# Fitting a minibinder to a viral glutaredoxin domain

A phenylalanine sits on the first helix of our target, a glutaredoxin domain-containing protein from an unclassified virus. The site around it combines hydrophobic and charged side chains, a valine-rich strand and a proline-bearing stretch.

The target sequence: MNQKIITDFVNAHPVVLFSASYCPWCKRAKDLLNARGIEYVVVELDHPSNNPIKPVLAEMTGRKTIPNIYIDGTNIGGFDDLERHFK

The starting minibinder, 82 residues long: SEEEEEEDEEKAKYFIILEFAALDAALRRNKSRRSRRRAYRRIRRRFRRLMRSNGLSESTIRRIFRAYRRRYRALVRRYARQ

This is the structural model for those sequences.
């Protein structure tokens, strides 16, 4: 697994949301970002072609939960953490 | 060599996943054909730099860009039907 590629990617994009299309908390994260006019990239981990990302991301972050959110190259956590980030 | 090509192909999987997601986000945000073409070119330039800095060969990069261009054209066609 190549964590460097994911690290380079999240450092190149201000906000990256690792998500699942069916997840209500992921929808709430998207709604929060959209309401604030914040640009973000979403990677939907429930899509079969995106499965290789899951184990690498879990190892990098220590998190298996979604949403899993990066801001300015730093993993800030999930939806609760995103909410606090903008308070 | 075959070993170098296999390493490149393994790395390519991650780049395709991530950069295609970035392309999709950009095309969804940019509504005109002109702004979508500008976004495509901007992401492509960054994408090339990241692949080179991660040691992918130029032949592998060219192959990935063929797939990337096909994705772009498909997305543009999809949005043009709206």

Every structure and binding outcome here is predicted by computer rather than measured.

The binder's first helix lays Leu18 against that phenylalanine, target Phe9, while binder Tyr14 and Ile17 cover target Pro52 and Ile53. Binder Arg29 forms a salt bridge with target Glu39, and Asn54, on the binder's second helix, hydrogen-bonds to target Lys4 and Asp8.

Each round makes one or two replacements in the reference, meaning the best binder so far.

## The target's helix, strand and proline patch

Q: Consider Leu50→Tyr, on the binder's second helix. Does it raise, lower or preserve predicted binding?

A: It lowers it sharply. Leu50 only grazes target Asp8 and Ala12, and with tyrosine the binder cannot be placed reliably. The ring may be too bulky this close to the target's helix.

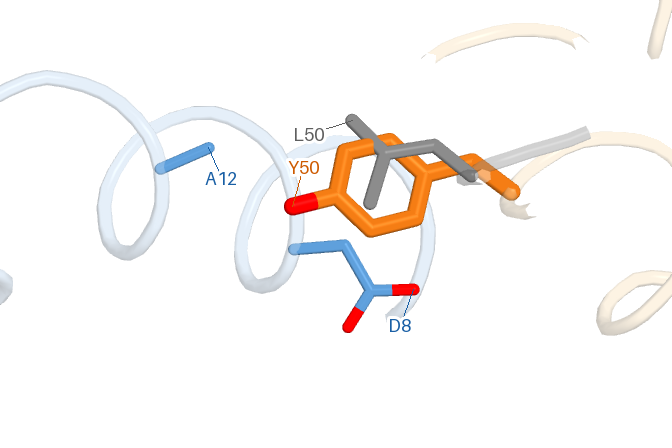
Leu50→Tyr, with the old side chain in gray, the new one in orange, and target Asp8 and Ala12 in blue. Throughout, dashed lines are the polar contacts of just the one model drawn; the text counts only contacts that most of the models share.

Q: Would you expect Ile17→Tyr + Arg29→Lys to destabilise the complex?

A: Yes, it is likely destabilised. Binder Tyr17 keeps target Ile53 but leaves Ser49, Asn50 and Pro52, instead hydrogen-bonding to target Asn51 and the backbone of Glu44 and His47. Binder Lys29 trades the Glu39 salt bridge for a hydrogen bond to target Asn34, although binder Arg42 picks up the bridge. The new polar contacts may not repay the lost packing, but either replacement could be responsible.

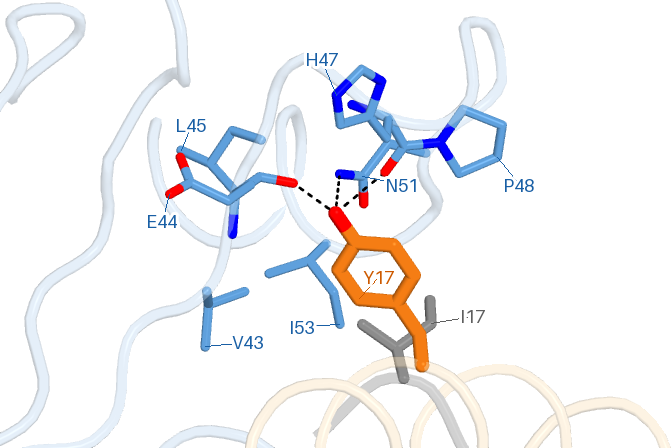
Ile17→Tyr among target Val43, Glu44, His47, Pro48, Asn51 and Ile53.

Q: Is the Ala21→Ile variant predicted to be the better binder here?

A: No, it is predicted to be far worse. Ala21, on the binder's first helix, lightly brushes the target strand at Val41, Val42 and Val43. Isoleucine yields no dependable complex, perhaps because its branched side chain holds helix and strand apart.

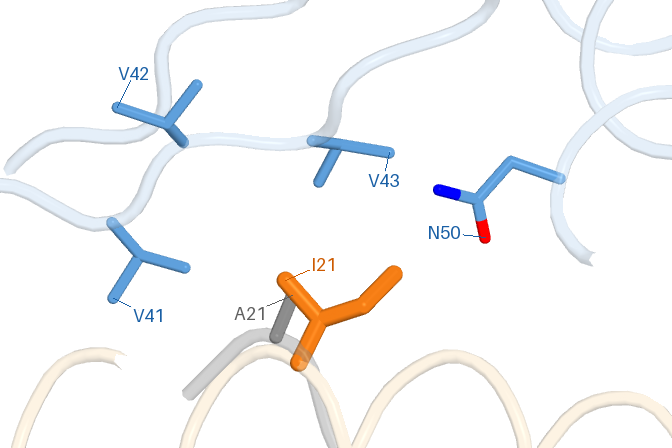
Ala21→Ile facing target Val41, Val42, Val43 and Asn50.

Q: Consider Ile17→Met + Ala22→Gly. What happens to predicted binding?

A: It falls steeply. In the reference, Ile17 rests against the target's Pro52 patch, and Ala22 against target Phe9 and Val41. The variant has no reliable docking to inspect. Methionine is more flexible than isoleucine and glycine tends to weaken helices, so both are suspects.

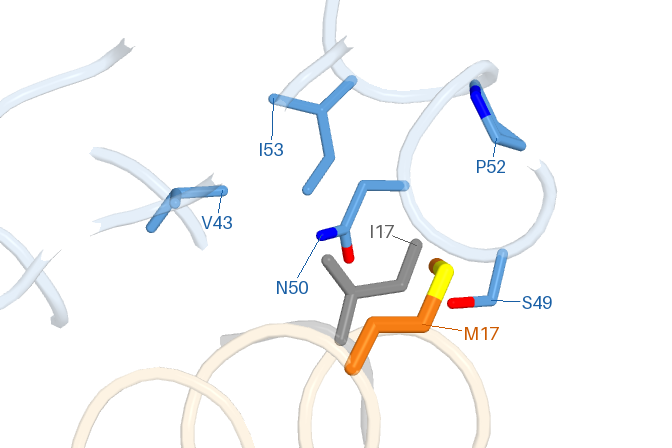
Ile17→Met beside target Ser49, Asn50, Pro52 and Ile53.

## The target's amino-terminal end and the valine strand

Q: Would you expect Tyr14→Phe + Asn54→Trp to destabilise the complex?

A: Yes, the prediction is a large loss of stability. Binder Tyr14 normally nestles among target Ile5, Pro52, Ile53 and Val56, while binder Asn54 bonds to target Lys4 and Asp8. Removing a hydroxyl and swapping a small amide for a large ring leaves the binding arrangement uncertain, and the two effects cannot be separated.

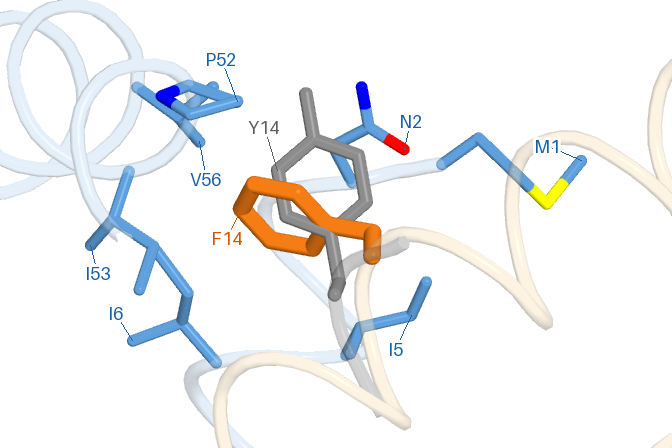
Tyr14→Phe among target Asn2, Ile5, Pro52, Ile53 and Val56.

Q: Is Asn54→Leu alone predicted to give the better binder?

A: No, it is predicted to be much worse. Leucine is about asparagine's size, but cannot make its hydrogen bonds to target Lys4 and Asp8. The binder shifts, and despite new contacts elsewhere, its Tyr14 loses target Ile53 and Val56. Those hydrogen bonds may help hold the whole binder in register.

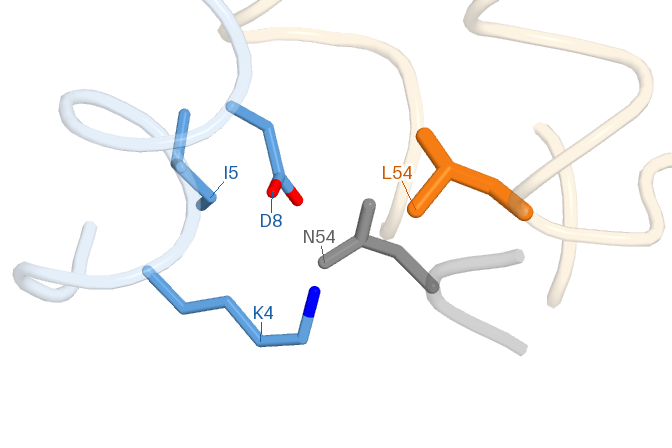
Asn54→Leu next to target Lys4, Ile5 and Asp8.

Q: Consider Ala21→Met. Does predicted binding rise, fall or hold?

A: It falls a long way. Methionine only skims target Val42, His47 and Asn50. Meanwhile binder Tyr14 loses target Ile53 and Val56, and binder Ile17 loses target Pro52. Even a flexible addition here seems to disturb neighbouring packing.

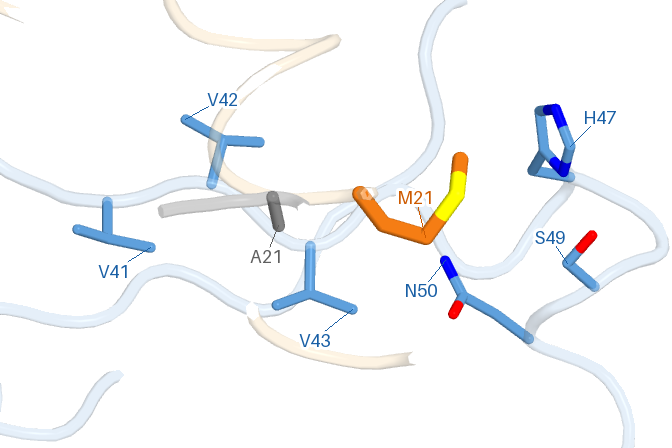
Ala21→Met near target Val41, Val42, Val43, His47 and Asn50.

## The charged edges and the surface between them

Q: Would you expect Lys11→Glu + Arg29→Tyr to destabilise the complex?

A: No, stability likely stays about the same. Binder Glu11 still leans on target Ile5 and adds Met1. Binder Tyr29 gives up the salt bridge but lies against target Glu39 and Tyr40. Neither original positive charge appears essential, though opposing effects could cancel. The reference is unchanged.

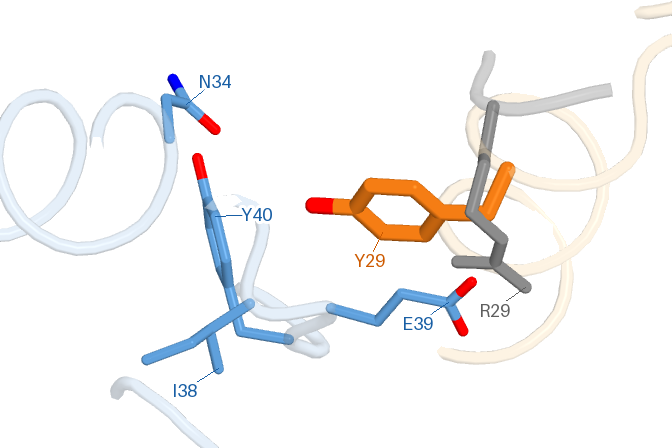
Arg29→Tyr alongside target Asn34, Ile38, Glu39 and Tyr40.

Q: Is the Ile17→Val + Ala21→Val variant predicted to bind better?

A: No, it is predicted to bind far worse. The pair trims a side chain covering target Pro52 and Ile53 and enlarges one facing the strand. No trustworthy complex emerges, but the result fits the earlier trouble with bulk at binder position 21.

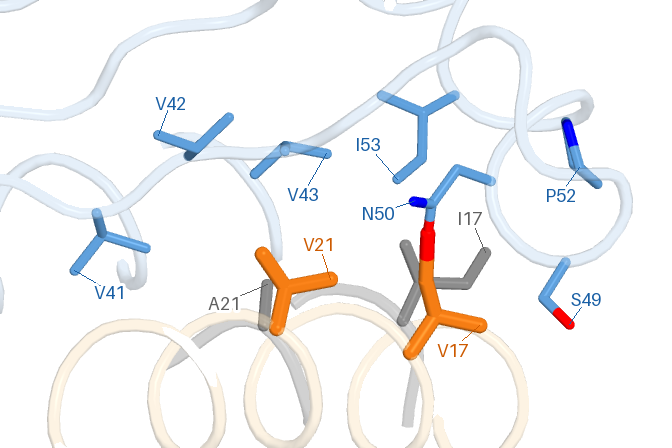
Ile17→Val + Ala21→Val opposite target Val41 to Val43, Pro52 and Ile53.

Q: Consider Ser53→Thr + Asn54→Met. Does it raise, lower or preserve predicted binding?

A: It lowers it greatly. Binder Ser53's faint contact and Asn54's hydrogen bonds with target Lys4 and Asp8 disappear, and neither newcomer engages the target consistently. Given the leucine result, losing asparagine is the likelier cause.

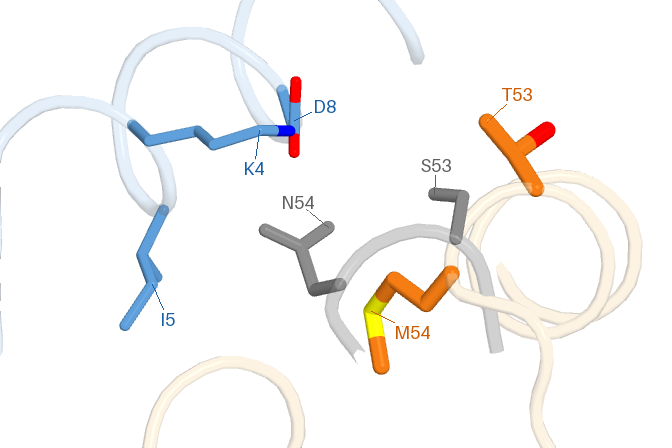
Ser53→Thr + Asn54→Met by target Lys4, Ile5 and Asp8.

## The histidine loop and the strand's edge

Q: Would you expect Phe47→Tyr + Arg78→Lys to destabilise the complex?

A: No, it is likely stabilised. Phe47, on the binder's second helix, has no lasting target contact, whereas tyrosine's hydroxyl lets it hydrogen-bond to target His13. Position 78, on the binder's third helix, stays out of the interface, so tyrosine is the more plausible contributor, though it is not tested alone. The gain comes despite binder Glu19 and Ala22 losing target Phe9. Both replacements enter the reference.

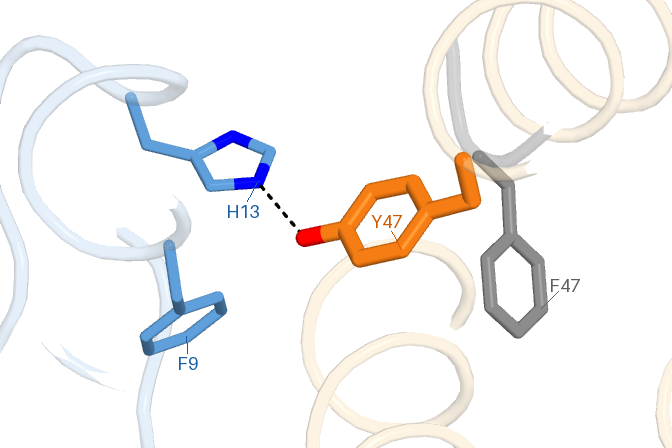
Phe47→Tyr with target Phe9 and His13.

Q: Is Lys11→Met + Ala25→Glu predicted to improve on this new reference?

A: No, it is predicted to be far worse. Binder Glu25 keeps alanine's contact with target Val41 but brings a negative charge close to target Glu39, which probably repels it. Binder Met11 hardly reaches target Ile5, and the bond from binder Tyr47 to target His13 is lost. Either replacement may contribute.

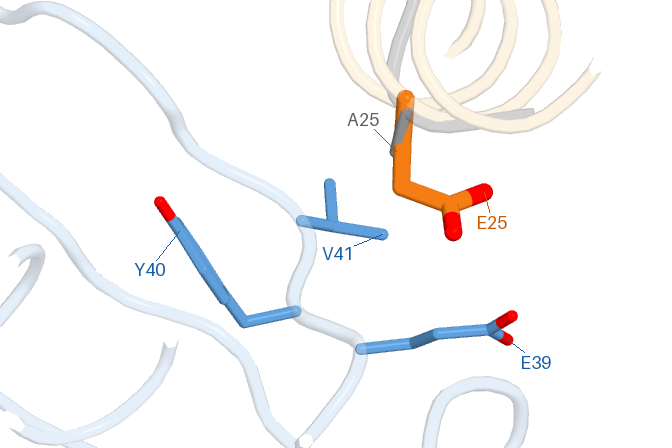
Ala25→Glu beside target Glu39, Tyr40 and Val41.

Q: Consider Arg29→Phe + Ser53→Arg. Which way does predicted binding move, if at all?

A: It rises. Binder Phe29 forfeits the salt bridge and rests its ring against target Glu39 and Tyr40. Binder Arg53 turns serine's slight contact into a salt bridge with target Asp8, despite the positive charge of target Lys4 nearby. The ring, the new bridge or both may explain the gain, and both replacements are carried forward.

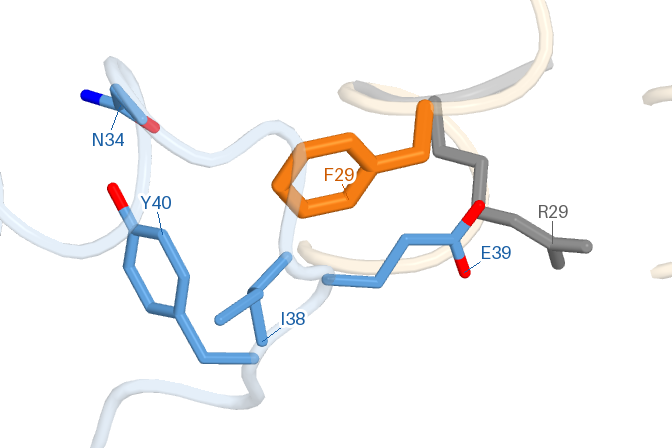
Arg29→Phe alongside target Asn34, Ile38, Glu39 and Tyr40.

Q: Would you expect Ala25→Ser to destabilise the complex?

A: No, the complex is likely stabilised. Serine keeps the contact with target Val41 and adds a hydrogen bond to the backbone of target Val42. A small hydroxyl seems well suited to a strand's exposed backbone, even though binder Arg28 and Phe29 let go of target Tyr40. Ser25 joins the reference.

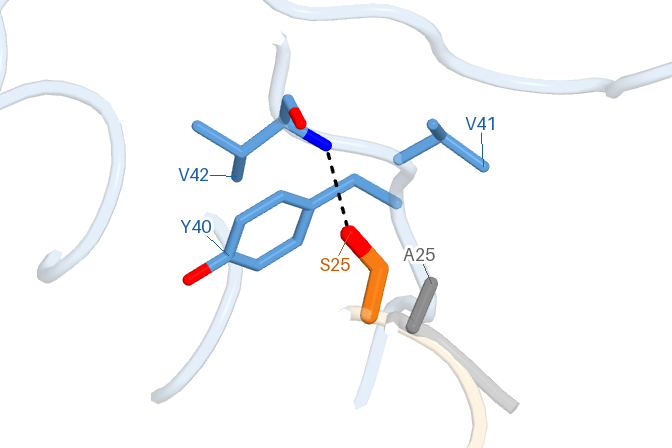
Ala25→Ser against target Tyr40, Val41 and Val42.

## Along the binder's first helix

Q: Is the Tyr14→Gln variant predicted to be the better binder here?

A: No, it is predicted to be comparable. In the reference, Tyr14 covers the target's Pro52 patch and hydrogen-bonds to target Asn2 and the Pro52 backbone. Glutamine instead touches target Met1 and Ile5 and bonds to the Asn2 backbone, while binder Ile17 loses much of its packing. The contacts do not explain why this costs so little. Tyr14 stays.

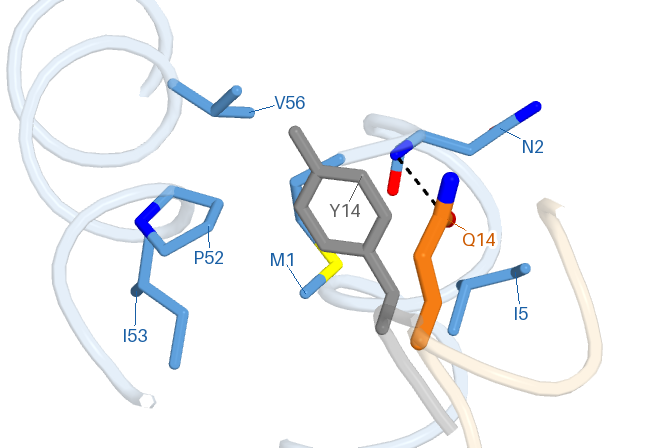
Tyr14→Gln among target Met1, Asn2, Ile5, Pro52, Ile53 and Val56.

Q: Consider Ser25→Val + Phe29→Ile. Is predicted binding raised, lowered or preserved?

A: It is lowered markedly. Binder Val25 touches target Val41 and Val42 but cannot make serine's hydrogen bond. Binder Ile29 keeps target Glu39 but misses Gly37, which phenylalanine reaches in this reference. The missing hydroxyl is a plausible cause, though the missing ring may matter too.

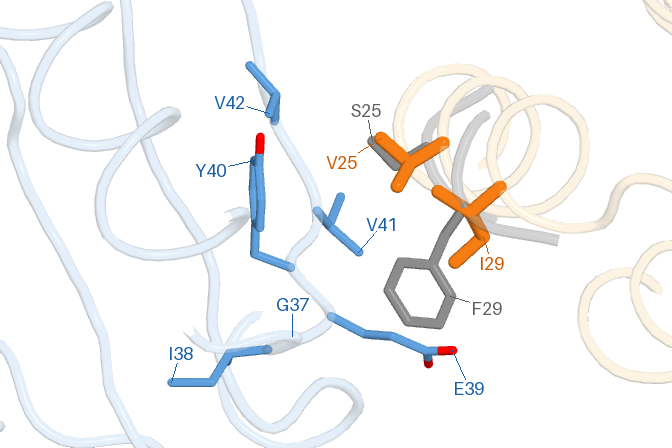
Ser25→Val + Phe29→Ile along target Gly37 to Val42.

Q: Would you expect Ala26→Ile + Arg28→Gln to destabilise the complex?

A: Yes, it is likely destabilised. Binder position 26 exchanges a glancing contact with target Glu39 for one with His13, and binder position 28 loses its light touch on target Val42. These marginal changes offer no clear explanation.

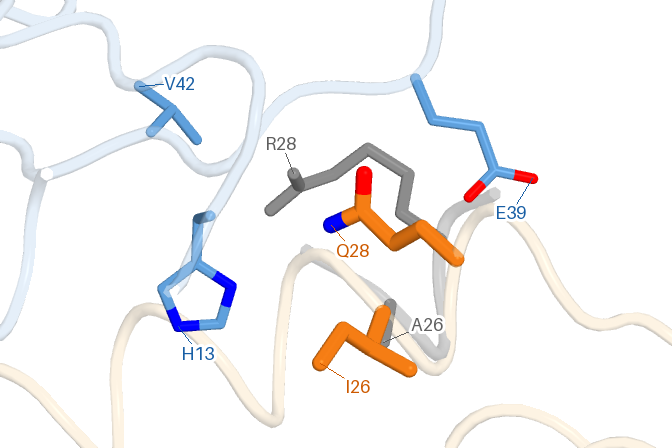
Ala26→Ile + Arg28→Gln near target His13, Glu39 and Val42.

Q: Is Lys11→Arg + Ala21→Gly predicted to make a better binder?

A: No, it is predicted to be much worse. Arginine meets target Ile5 as lysine does, and glycine still grazes the strand. However, binder Ile17 loses target Pro52, and binder Leu18 loses target Ile6. Glycine may loosen the helix, although this pair does not isolate its effect.

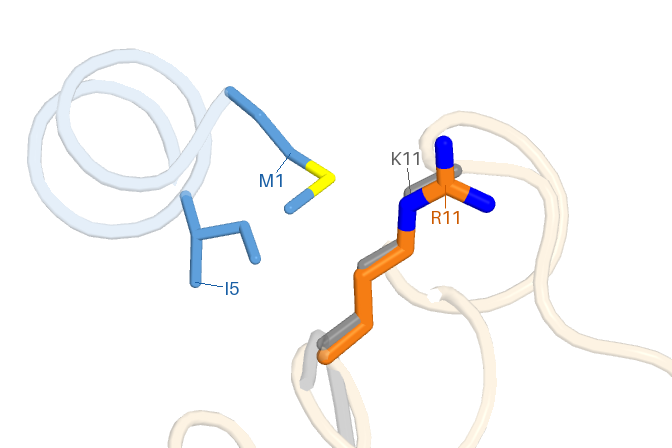
Lys11→Arg beside target Met1 and Ile5.

## What this target wants

The best design carries Ala25→Ser + Arg29→Phe + Phe47→Tyr + Ser53→Arg + Arg78→Lys. It is predicted to bind far better than the start, with a confidently modelled interface.

Its sequence: SEEEEEEDEEKAKYFIILEFAALDSALRFNKSRRSRRRAYRRIRRRYRRLMRRNGLSESTIRRIFRAYRRRYRALVRKYARQ

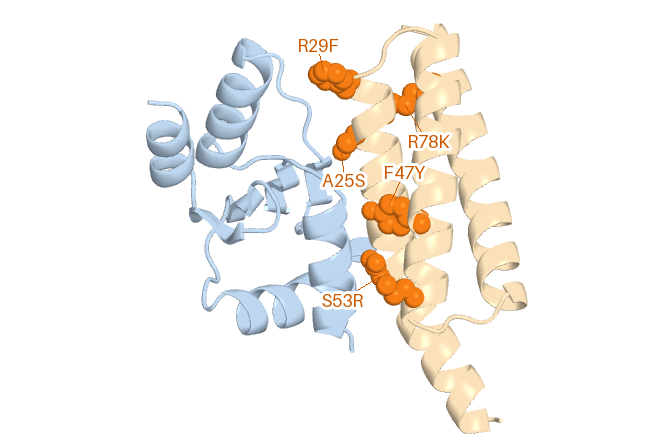
The final complex, with the target in pale blue, the binder in pale orange and side chains that differ from the start as orange spheres.

The predictions favor a hydrophobic centre on the binder's first helix: Phe15 against target Ile5, Leu18 against target Ile6, Phe9 and Ile53, and Tyr14 and Ile17 over the target's Pro52 patch. Binder position 14 also tolerates glutamine. Facing the strand, the binder does best with alanine at 21 and a small hydrogen-bonding serine at 25, while an aromatic ring is accommodated at 29.

On the binder's second helix, they favor polar partners: Asn54 for target Lys4 and Asp8, Tyr47 for target His13, and Arg53 for target Asp8. Like Phe29, Tyr47 and Arg53 draw their support only from paired replacements.

The predictions argue against enlarging binder position 21, putting tyrosine at 50 or making 54 hydrophobic. Paired rounds also caution against replacing the binder's Ile17, introducing glycine into its first helix or placing a negative charge beside target Glu39.